The target is a STAS domain-containing protein from Planctomycetia: MALNIRNDGDVTILSNFRQLMNDPRYVDSARDVDEQLDQGARKFVMELAGVHETGASFLGVLMTLTREIRRRGGEVVIARPSPQIAQFLVDMHMDDFWDVFRSVDEAQQFYGRHDVE

We start from this antibody Fv, with its heavy chain (HC) and light chain (LC) each numbered sequentially: VH: QLQLQESGPGLVKPSETLTLTCTVSGGSIGSSYYIWVWIRQPPGKGLEWIGHILLNDYTSYNPSLKSRVTVSVDTSKNQFSLKLNSVAATDTALYYCARNTGSVPSSGLGIWGQGTLVTVSS VL: QSALTQPASVSGSPGQSITISCTGTSSELGDRSKVSWYQQHPGKAPELMIYKDSNRPSGVSDRFSGSKSGNTASLTISGLQAEDEADYYCSSSRNGETFVFGGGTKLTVL

In silico complex, binder last:
């Protein structure tokens, strides 16, 4: 099992990235996200709890999922990055590419606050 | 010092394809996570974002130009390029390439080429 | 796609402070956008003066300050000097993917 997907209201939470990064089946994660988009999901959270190792494969997965979501009119944010992951994003010049939250609850509050455009 | 230099034709006929290249020196374009950007400025007018690319294939384009524009990277030559199809007189402009500012700050276009004038005329 | 709205021109005397505004819709210039400001002298490429709403790059005078409130961003230049006479552009980006520029403001130093 690579990517964990749960829905909480109109927000879709993607988790289990630690196990995803050690599983060659991570290529299936984009298809799983596409299925959520087909069902109307448009608000996504990538919950990075437990991820401490960085690398090209990790960033590649984040970018692949982000591309799929944004190309179809969705939004995606990061929740619960470790300090190592947060610093990695800064080092790679990607720190403004996502909104980042300490918790999933903060990410959900962000989505509720910014829908009224 | 990282430097950007635009190159390409100064004159292009209507309906043809404009191709411009930005050569990067003093740094690598490779698999970097910088955003590599094309902007233009018609004579006497303001700046207009054309499009940009990161990760060699993650592109974003100005919706008004999206049907005609392609941005690409050639890592072996340390260059990124703009193709604009079916040009018209309204595409006459000074064309700039640029890159976002590095590690911190991570937004804003901190590095610019000198620009190259492209005239679309018969 | 719309451009951000800036006044066409502003003017001030040496030593004074001036402010240039930049307005857009919530999607262009709201909480989720990052605003930058550029200075462009005639015949030159634009130069980044402010990024992420209020930060200055190294080498930019602290006479330049930026702010954002609601859907309006502002560039303030204090202690106005003759060399500040230039065109000024705001821009916004969202998630590093969408860029839009303002129409530009000509600053004249009297």
């Amino acid at each position: 099992m690579a990517l964990n997907i749960r829905n909480d209201g109109d927000v879709t939470i993607l988790s289990n990235f630690r196990q995803l990064m050690n599983d060659p089946r991570y290529v299936d994660s984009a298809r799983d996200v596409d299925e959520q988009l087909d069902q109307g999901a448009r608000k996504f959270v990538m919950e990075l709890a437990g991820v401490h190792e960085t690398g090209a494969s990790f960033l590649g997965v984040l970018m692949t999922l982000t591309r799929e979501i944004r190309r179809r009119g969705g939004e995606v944010v990061i929740a619960r990055p470790s300090p190592q992951i947060a610093q990695f994003l800064v080092d790679m010049h990607m720190d403004d590419f996502w909104d980042v939250f300490r918790s999933v609850d903060e990410a959900q509050q962000f989505y509720g606050r910014h829908d009224v455009e | 010092q990282l430097q950007l230099q635009e190159s390409g034709p100064g004159l292009v006929k209507p309906s043809e394809t404009l191709t411009l290249t930005c050569t990067v020196s003093g740094g690598s374009i490779g698999s970097s996570y910088y955003i590599w950007v094309w902007i233009r400025q018609p004579p006497g007018k303001g700046l207009e974002w054309i499009g940009h690319i990161l990760l060699n294939d993650y592109t974003s384009y100005n919706p008004s130009l999206k049907s005609r524009v392609t941005v690409s990277v050639d890592t072996s030559k340390n260059q990124f390029s703009l193709k604009l199809n079916s040009v018209a007189a309204t595409d006459t402009a000074l064309y700039y390439c640029a890159r976002n500012t590095g590690s911190v700050p991570s937004s804003g276009l901190g590095i610019w080429g000198q620009g190259t004038l492209v005239t679309v005329s018969s | 796609q719309s451009a951000l709205t800036q006044p066409a021109s502003v003017s001030g005397s040496p030593g004074q402070s001036i402010t240039i505004s930049c307005t857009g819709t919530s999607s262009e210039l709201g909480d989720r956008s990052k605003v930058s400001w550029y200075q462009q002298h005639p015949g030159k490429a634009p130069e980044l003066m402010i990024y992420k709403d209020s930060n200055r790059p190294s080498g930019v005078s602290d006479r330049f300050s930026g702010s954002k409130s609601g859907n309006t961003a502002s560039l303030t230049i204090s202690g106005l000097q003759a060399e500040d006479e230039a065109d000024y552009y705001c821009s916004s980006s969202r998630n590093g993917e969408t860029f839009v520029f303002g129409g530009g403001t000509k600053l004249t130093v009297l």

All the structures and binding changes here are computed predictions, not laboratory measurements.

Our first step is HC N100D, in CDR-H3, and predicted binding is weaker. The asparagine has no steady contact with the target, and with aspartate there the antibody cannot be placed reliably. The swap adds a negative charge with little change in shape, but the contacts don't tell us why that matters. The starting antibody remains our working design.

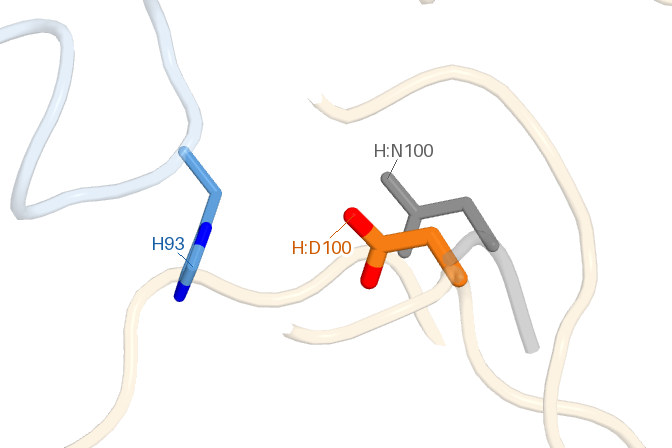
HC N100D is shown near target H93, with the old side chain in gray, the new one in orange and the target in blue. The close-ups each come from a single predicted structure, whose polar contacts are dashed; some don't hold up in repeat predictions, and the text doesn't count them.

Next comes HC Y33G, in CDR-H1, and predicted binding is stronger. The tyrosine rests against target L59 and M92, both in helices. Glycine gives up that packing, and its backbone hydrogen-bonds to the backbone of M92 instead. Elsewhere, HC V104 settles against target D96. Removing the ring probably lets the loop come close enough for the main chains to pair. We carry this swap forward.

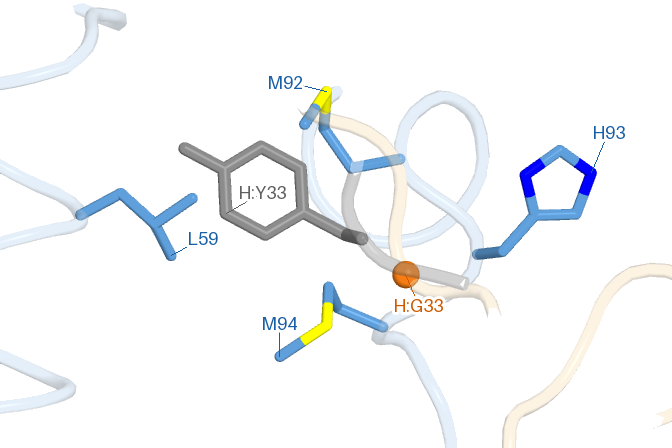
HC Y33G is shown with target L59, M92, H93 and M94.

In CDR-H2, the swap HC L55V is expected to hurt badly. The leucine lies against target L59 and M63, a hydrophobic patch on a helix, while the valine variant finds no convincing binding mode. Valine is also hydrophobic, but it is shorter and branches closer to the backbone. One variant cannot tell us whether either difference is responsible. We keep the leucine.

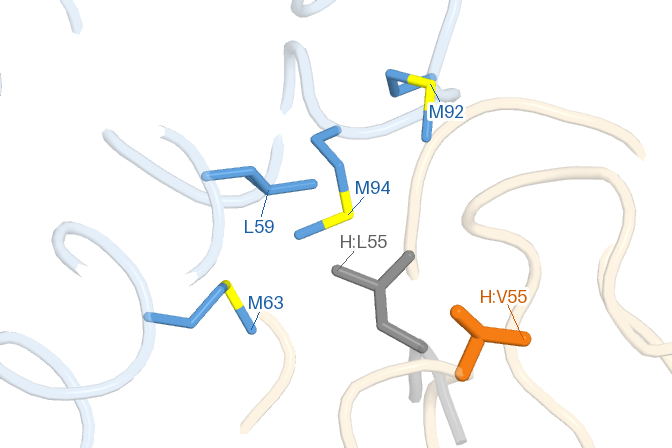
HC L55V appears beside target L59, M63, M92 and M94.

Over in CDR-L3, LC R94Y makes predicted binding much weaker. The arginine forms a salt bridge with E75, on a strand of the target. Tyrosine has no positive charge to offer that carboxylate, which may be why the modelled complex becomes uncertain. The arginine stays.

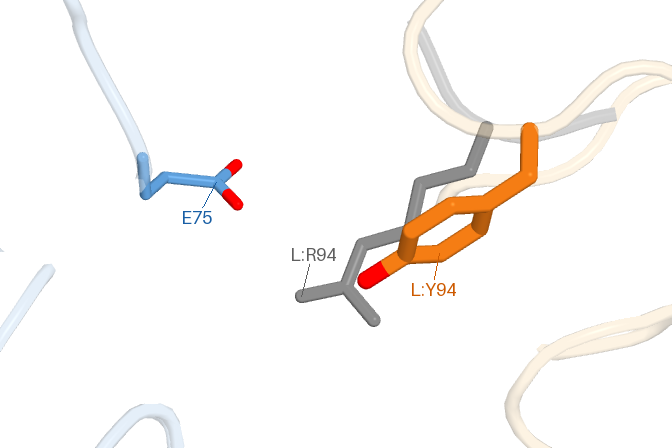
LC R94Y is drawn with target E75.

Now we return to CDR-H2 for HC L55T, and predicted binding is about the same. The leucine's packing against target L59 and M63 disappears, the threonine makes no lasting contact, and the antibody shifts. The hydrogen bonds from HC G33 to target M92 and from HC S106 to target D96 are lost. In exchange, HC S32 bonds to the backbone of target M92, and HC S103 bonds to the backbone of target F97 and packs against that residue.

Notice that threonine is shaped much like valine, so shorter reach alone cannot explain the valine result. Here the new contacts seem to make up for the lost ones. With no net gain, the working design keeps its leucine.

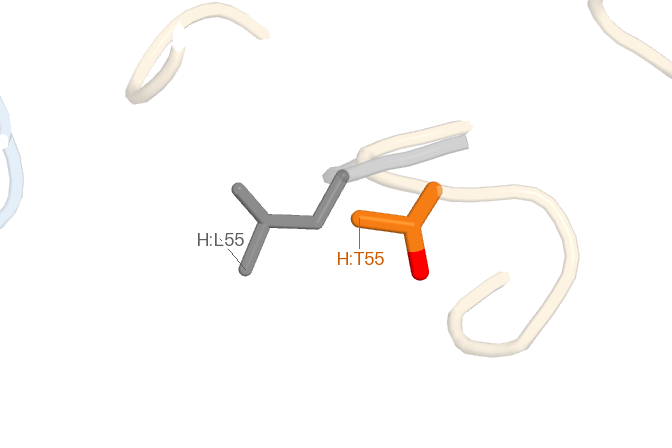
HC L55T is shown with the old binder laid onto the new pose.

A little further along that loop, HC D57I is expected to hurt a great deal. In the working design, the aspartate's backbone hydrogen-bonds to target R67, and in the starting antibody its side chain forms a salt bridge with the same arginine. With isoleucine, no dependable complex emerges. A plausible reading is that a negative, polar residue suits the neighbourhood of R67 better than a greasy, branched one. We leave the aspartate in place.

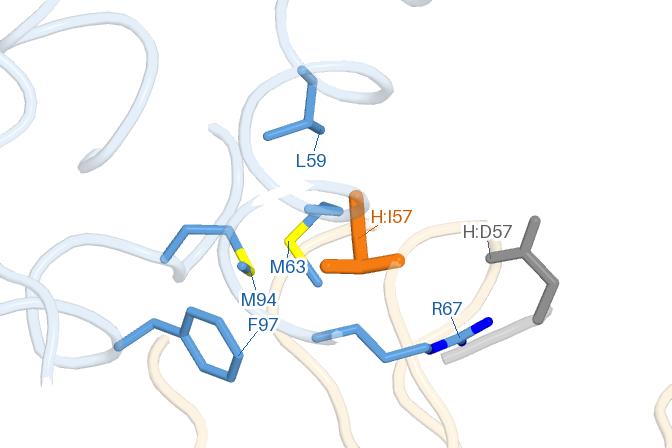
HC D57I is laid onto the earlier design's pose, with target L59, M63, R67, M94 and F97.

Next door, HC Y58D gives far weaker predicted binding. The tyrosine packs against target M63 and R67 on the helix and F97 in a loop, and the aspartate variant has no trustworthy placement. You might expect an acid to pair with R67, but it probably cannot replace the broad surface of the ring. We set this swap aside.

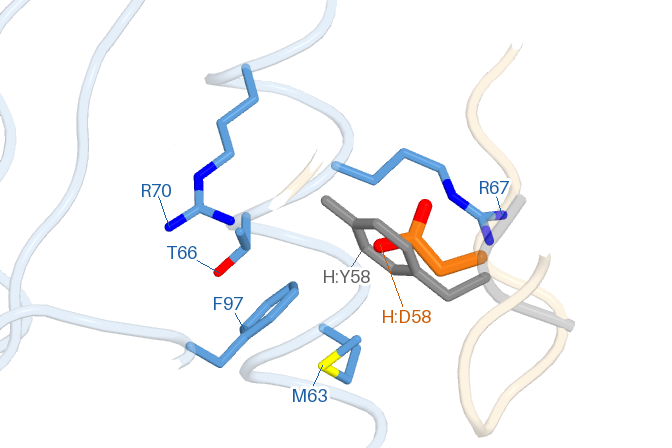
HC Y58D is laid onto the earlier design's pose, among target M63, T66, R67, R70 and F97.

With LC N95D, in CDR-L3, predicted binding is much weaker. The asparagine leans on target R70, and once it becomes aspartate the antibody's position is in doubt. The two side chains are nearly the same size, so charge is the likely cause. Target D99 is nearby and could repel the new carboxylate, though that is an inference. The asparagine stays.

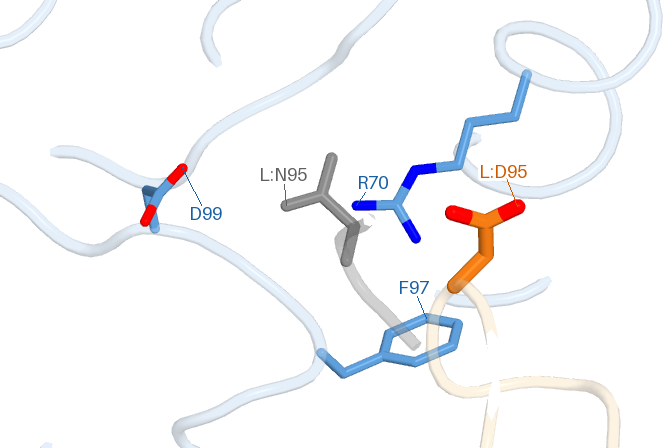
LC N95D is shown with target R70, F97 and D99.

Our next step, HC S106D in CDR-H3, is expected to hurt severely. The serine hydrogen-bonds to target D96, and the variant yields no credible arrangement of the two proteins. Aspartate lacks the serine's hydroxyl donor and would presumably set one negative charge against another. We hold on to the serine.

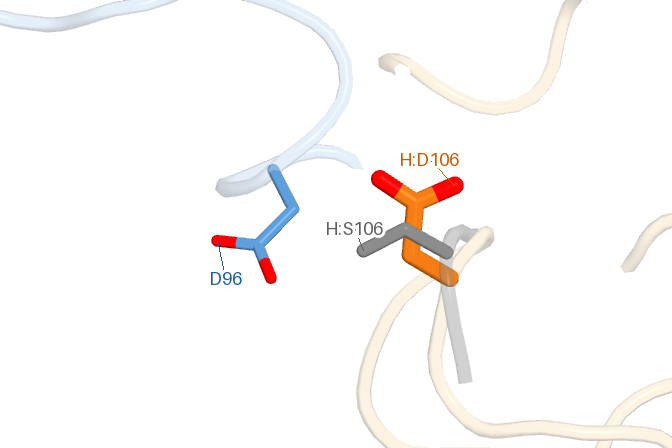
HC S106D appears with target D96.

One residue earlier, HC P105E leaves predicted binding essentially unchanged. The proline only grazes target H93, D96 and F97, and the glutamate finds no regular partner. Elsewhere, LC R94 gains a salt bridge with target E117, while HC V104 loses its packing against target D96. Those changes may roughly cancel, and the working design stays as it is.

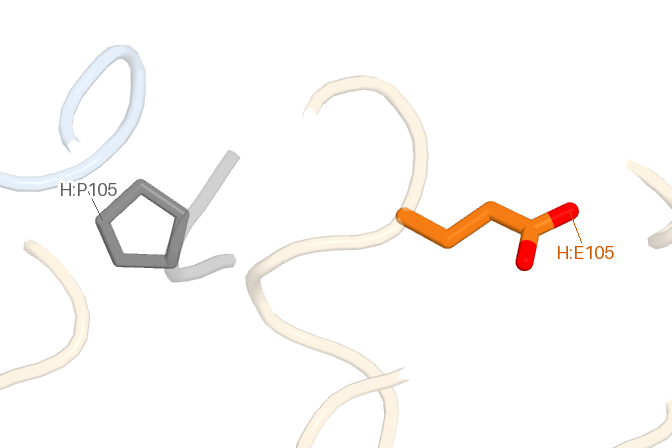
HC P105E is shown with the old binder superimposed on the new pose.

Back in CDR-L3, LC G96K is expected to help. The glycine has no consistent contact with the target. The lysine forms a salt bridge with target D96, hydrogen-bonds to the backbone of target H93, and lies along target D96 and F97, although HC V104 loses its contact with D96. Lysine seems well matched to this loop, with a charged tip for the acid and the backbone, and a hydrocarbon stem for the ring. It joins HC Y33G in the working design.

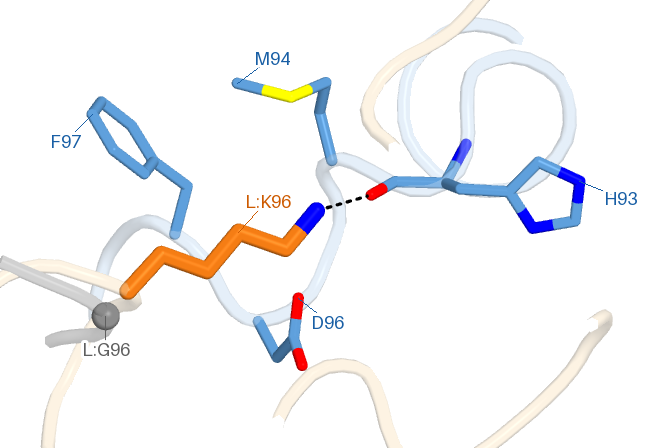
LC G96K is drawn with target H93, M94, D96 and F97.

On that background, HC Y58I makes predicted binding far weaker. The tyrosine still sits against target M63, R67 and F97, and the isoleucine variant cannot be positioned with any certainty. Hydrophobic character alone is apparently not enough at this spot. We keep the tyrosine.

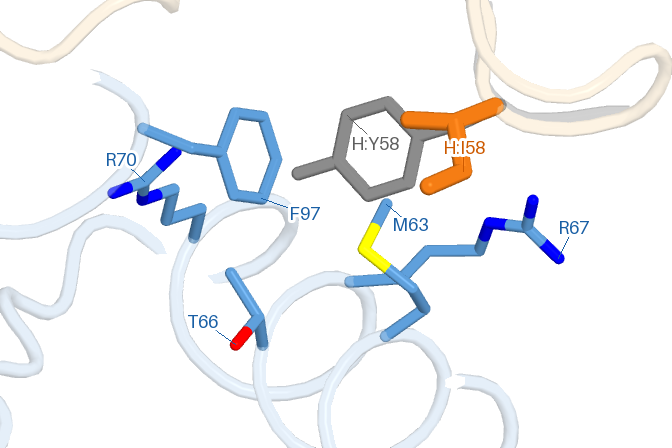
HC Y58I is laid onto the earlier design's pose, beside target M63, T66, R67, R70 and F97.

At the same position, HC Y58Q is expected to hurt greatly. Glutamine is flexible and can form hydrogen bonds, but where tyrosine spans target M63, R67 and F97, it gives no reliable complex. An acidic, an aliphatic and a neutral polar replacement all fare poorly, which suggests that the large, flat ring is what matters. The working design is unchanged.

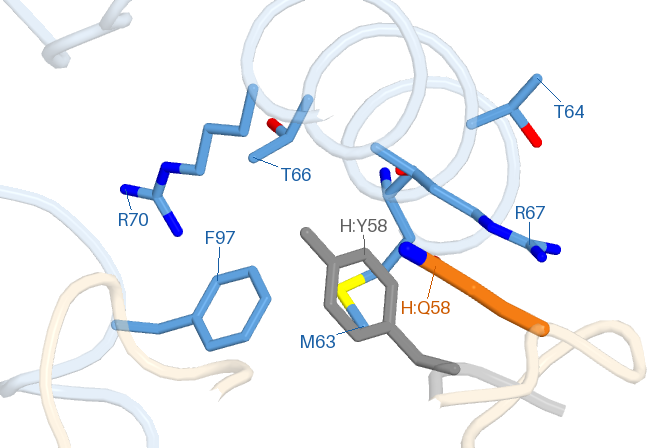
HC Y58Q appears among target M63, T64, T66, R67, R70 and F97.

Now HC N100D comes up again, in the current working design, and predicted binding is stronger. Neither the asparagine nor the aspartate holds a steady contact with the target, so the contacts offer no explanation. This very swap is expected to hurt in the starting antibody, which lacks HC Y33G and LC G96K. Its effect evidently depends on that background, though we cannot say which of the two changes matters. We carry the aspartate forward.

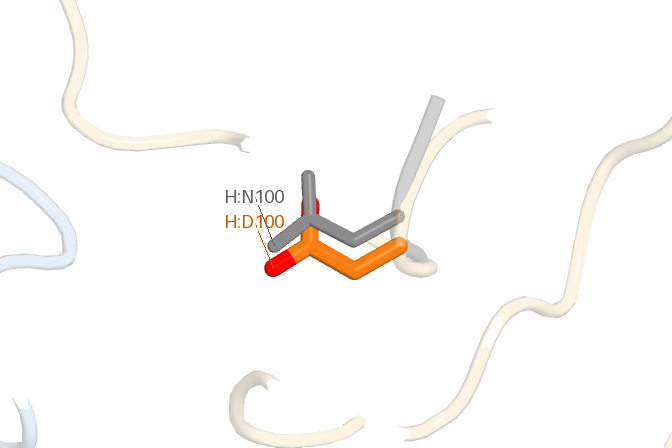
HC N100D is shown in close-up, with no target residue near enough to draw.

In CDR-H1, HC S31D gives weaker predicted binding. The serine just brushes target M92, and the aspartate makes no stable contact. Further along the loop, HC Y34 loses its hydrogen bond to target H93, so the cost may be indirect, through a disturbance of the loop. We retain the serine.

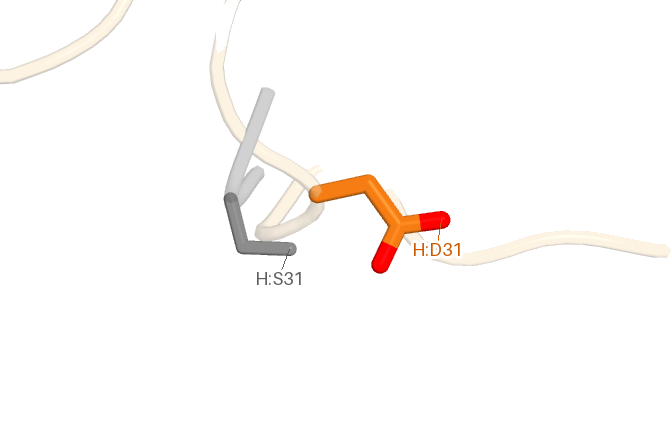
HC S31D is shown in close-up, without any target residue in range.

The best design of the series therefore carries HC Y33G, HC N100D and LC G96K. Its predicted binding is much stronger than that of the starting antibody, and its interface is modelled with confidence.

Here is its sequence: VH: QLQLQESGPGLVKPSETLTLTCTVSGGSIGSSGYIWVWIRQPPGKGLEWIGHILLNDYTSYNPSLKSRVTVSVDTSKNQFSLKLNSVAATDTALYYCARDTGSVPSSGLGIWGQGTLVTVSS VL: QSALTQPASVSGSPGQSITISCTGTSSELGDRSKVSWYQQHPGKAPELMIYKDSNRPSGVSDRFSGSKSGNTASLTISGLQAEDEADYYCSSSRNKETFVFGGGTKLTVL

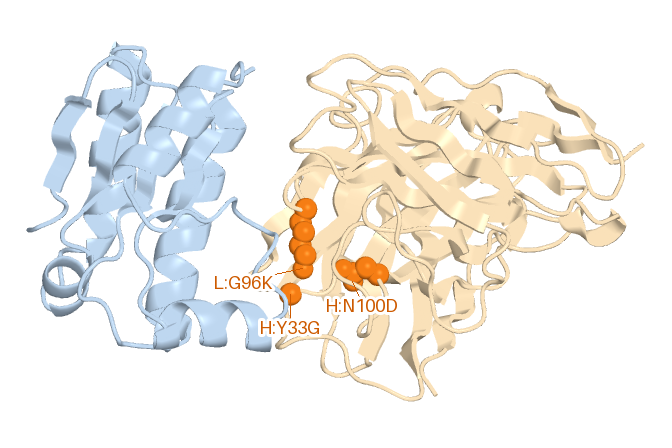
The whole final complex is shown with the target in pale blue, the binder in pale orange and the side chains that differ from the start as orange spheres.

So what does this target want from a binder? Around target M63, M94 and F97, the predictions favor hydrophobic cover. HC L54 and L55 supply it, with HC N56 also resting on M63, and an aromatic ring at HC 58 reaches across to target R67. Beside target M92 and H93, they favor a close approach, with glycine at HC 33 for a backbone hydrogen bond and tyrosine at HC 34 to engage the histidine.

Around the charged residues, they favor complementary partners. Target D96 takes a lysine at LC 96 and a small hydrogen-bond donor at HC 106. Target E75 pairs with LC R32, and target R70 pairs with LC E97 and the backbone of a neutral LC N95. Aspartate at HC 100 is favored too, but only in the design that already has the other two swaps.

The predictions argue against aspartate at HC 31, HC 106 or LC 95, against losing the ring at HC 58, and against trading the charges at HC 57 and LC 94 for isoleucine and tyrosine, respectively. At HC 55 they disfavor valine, yet tolerate threonine with a shifted pose. Above all, they favor an aromatic ring across target M63 and F97, with a positive charge, and no added acid, facing target D96.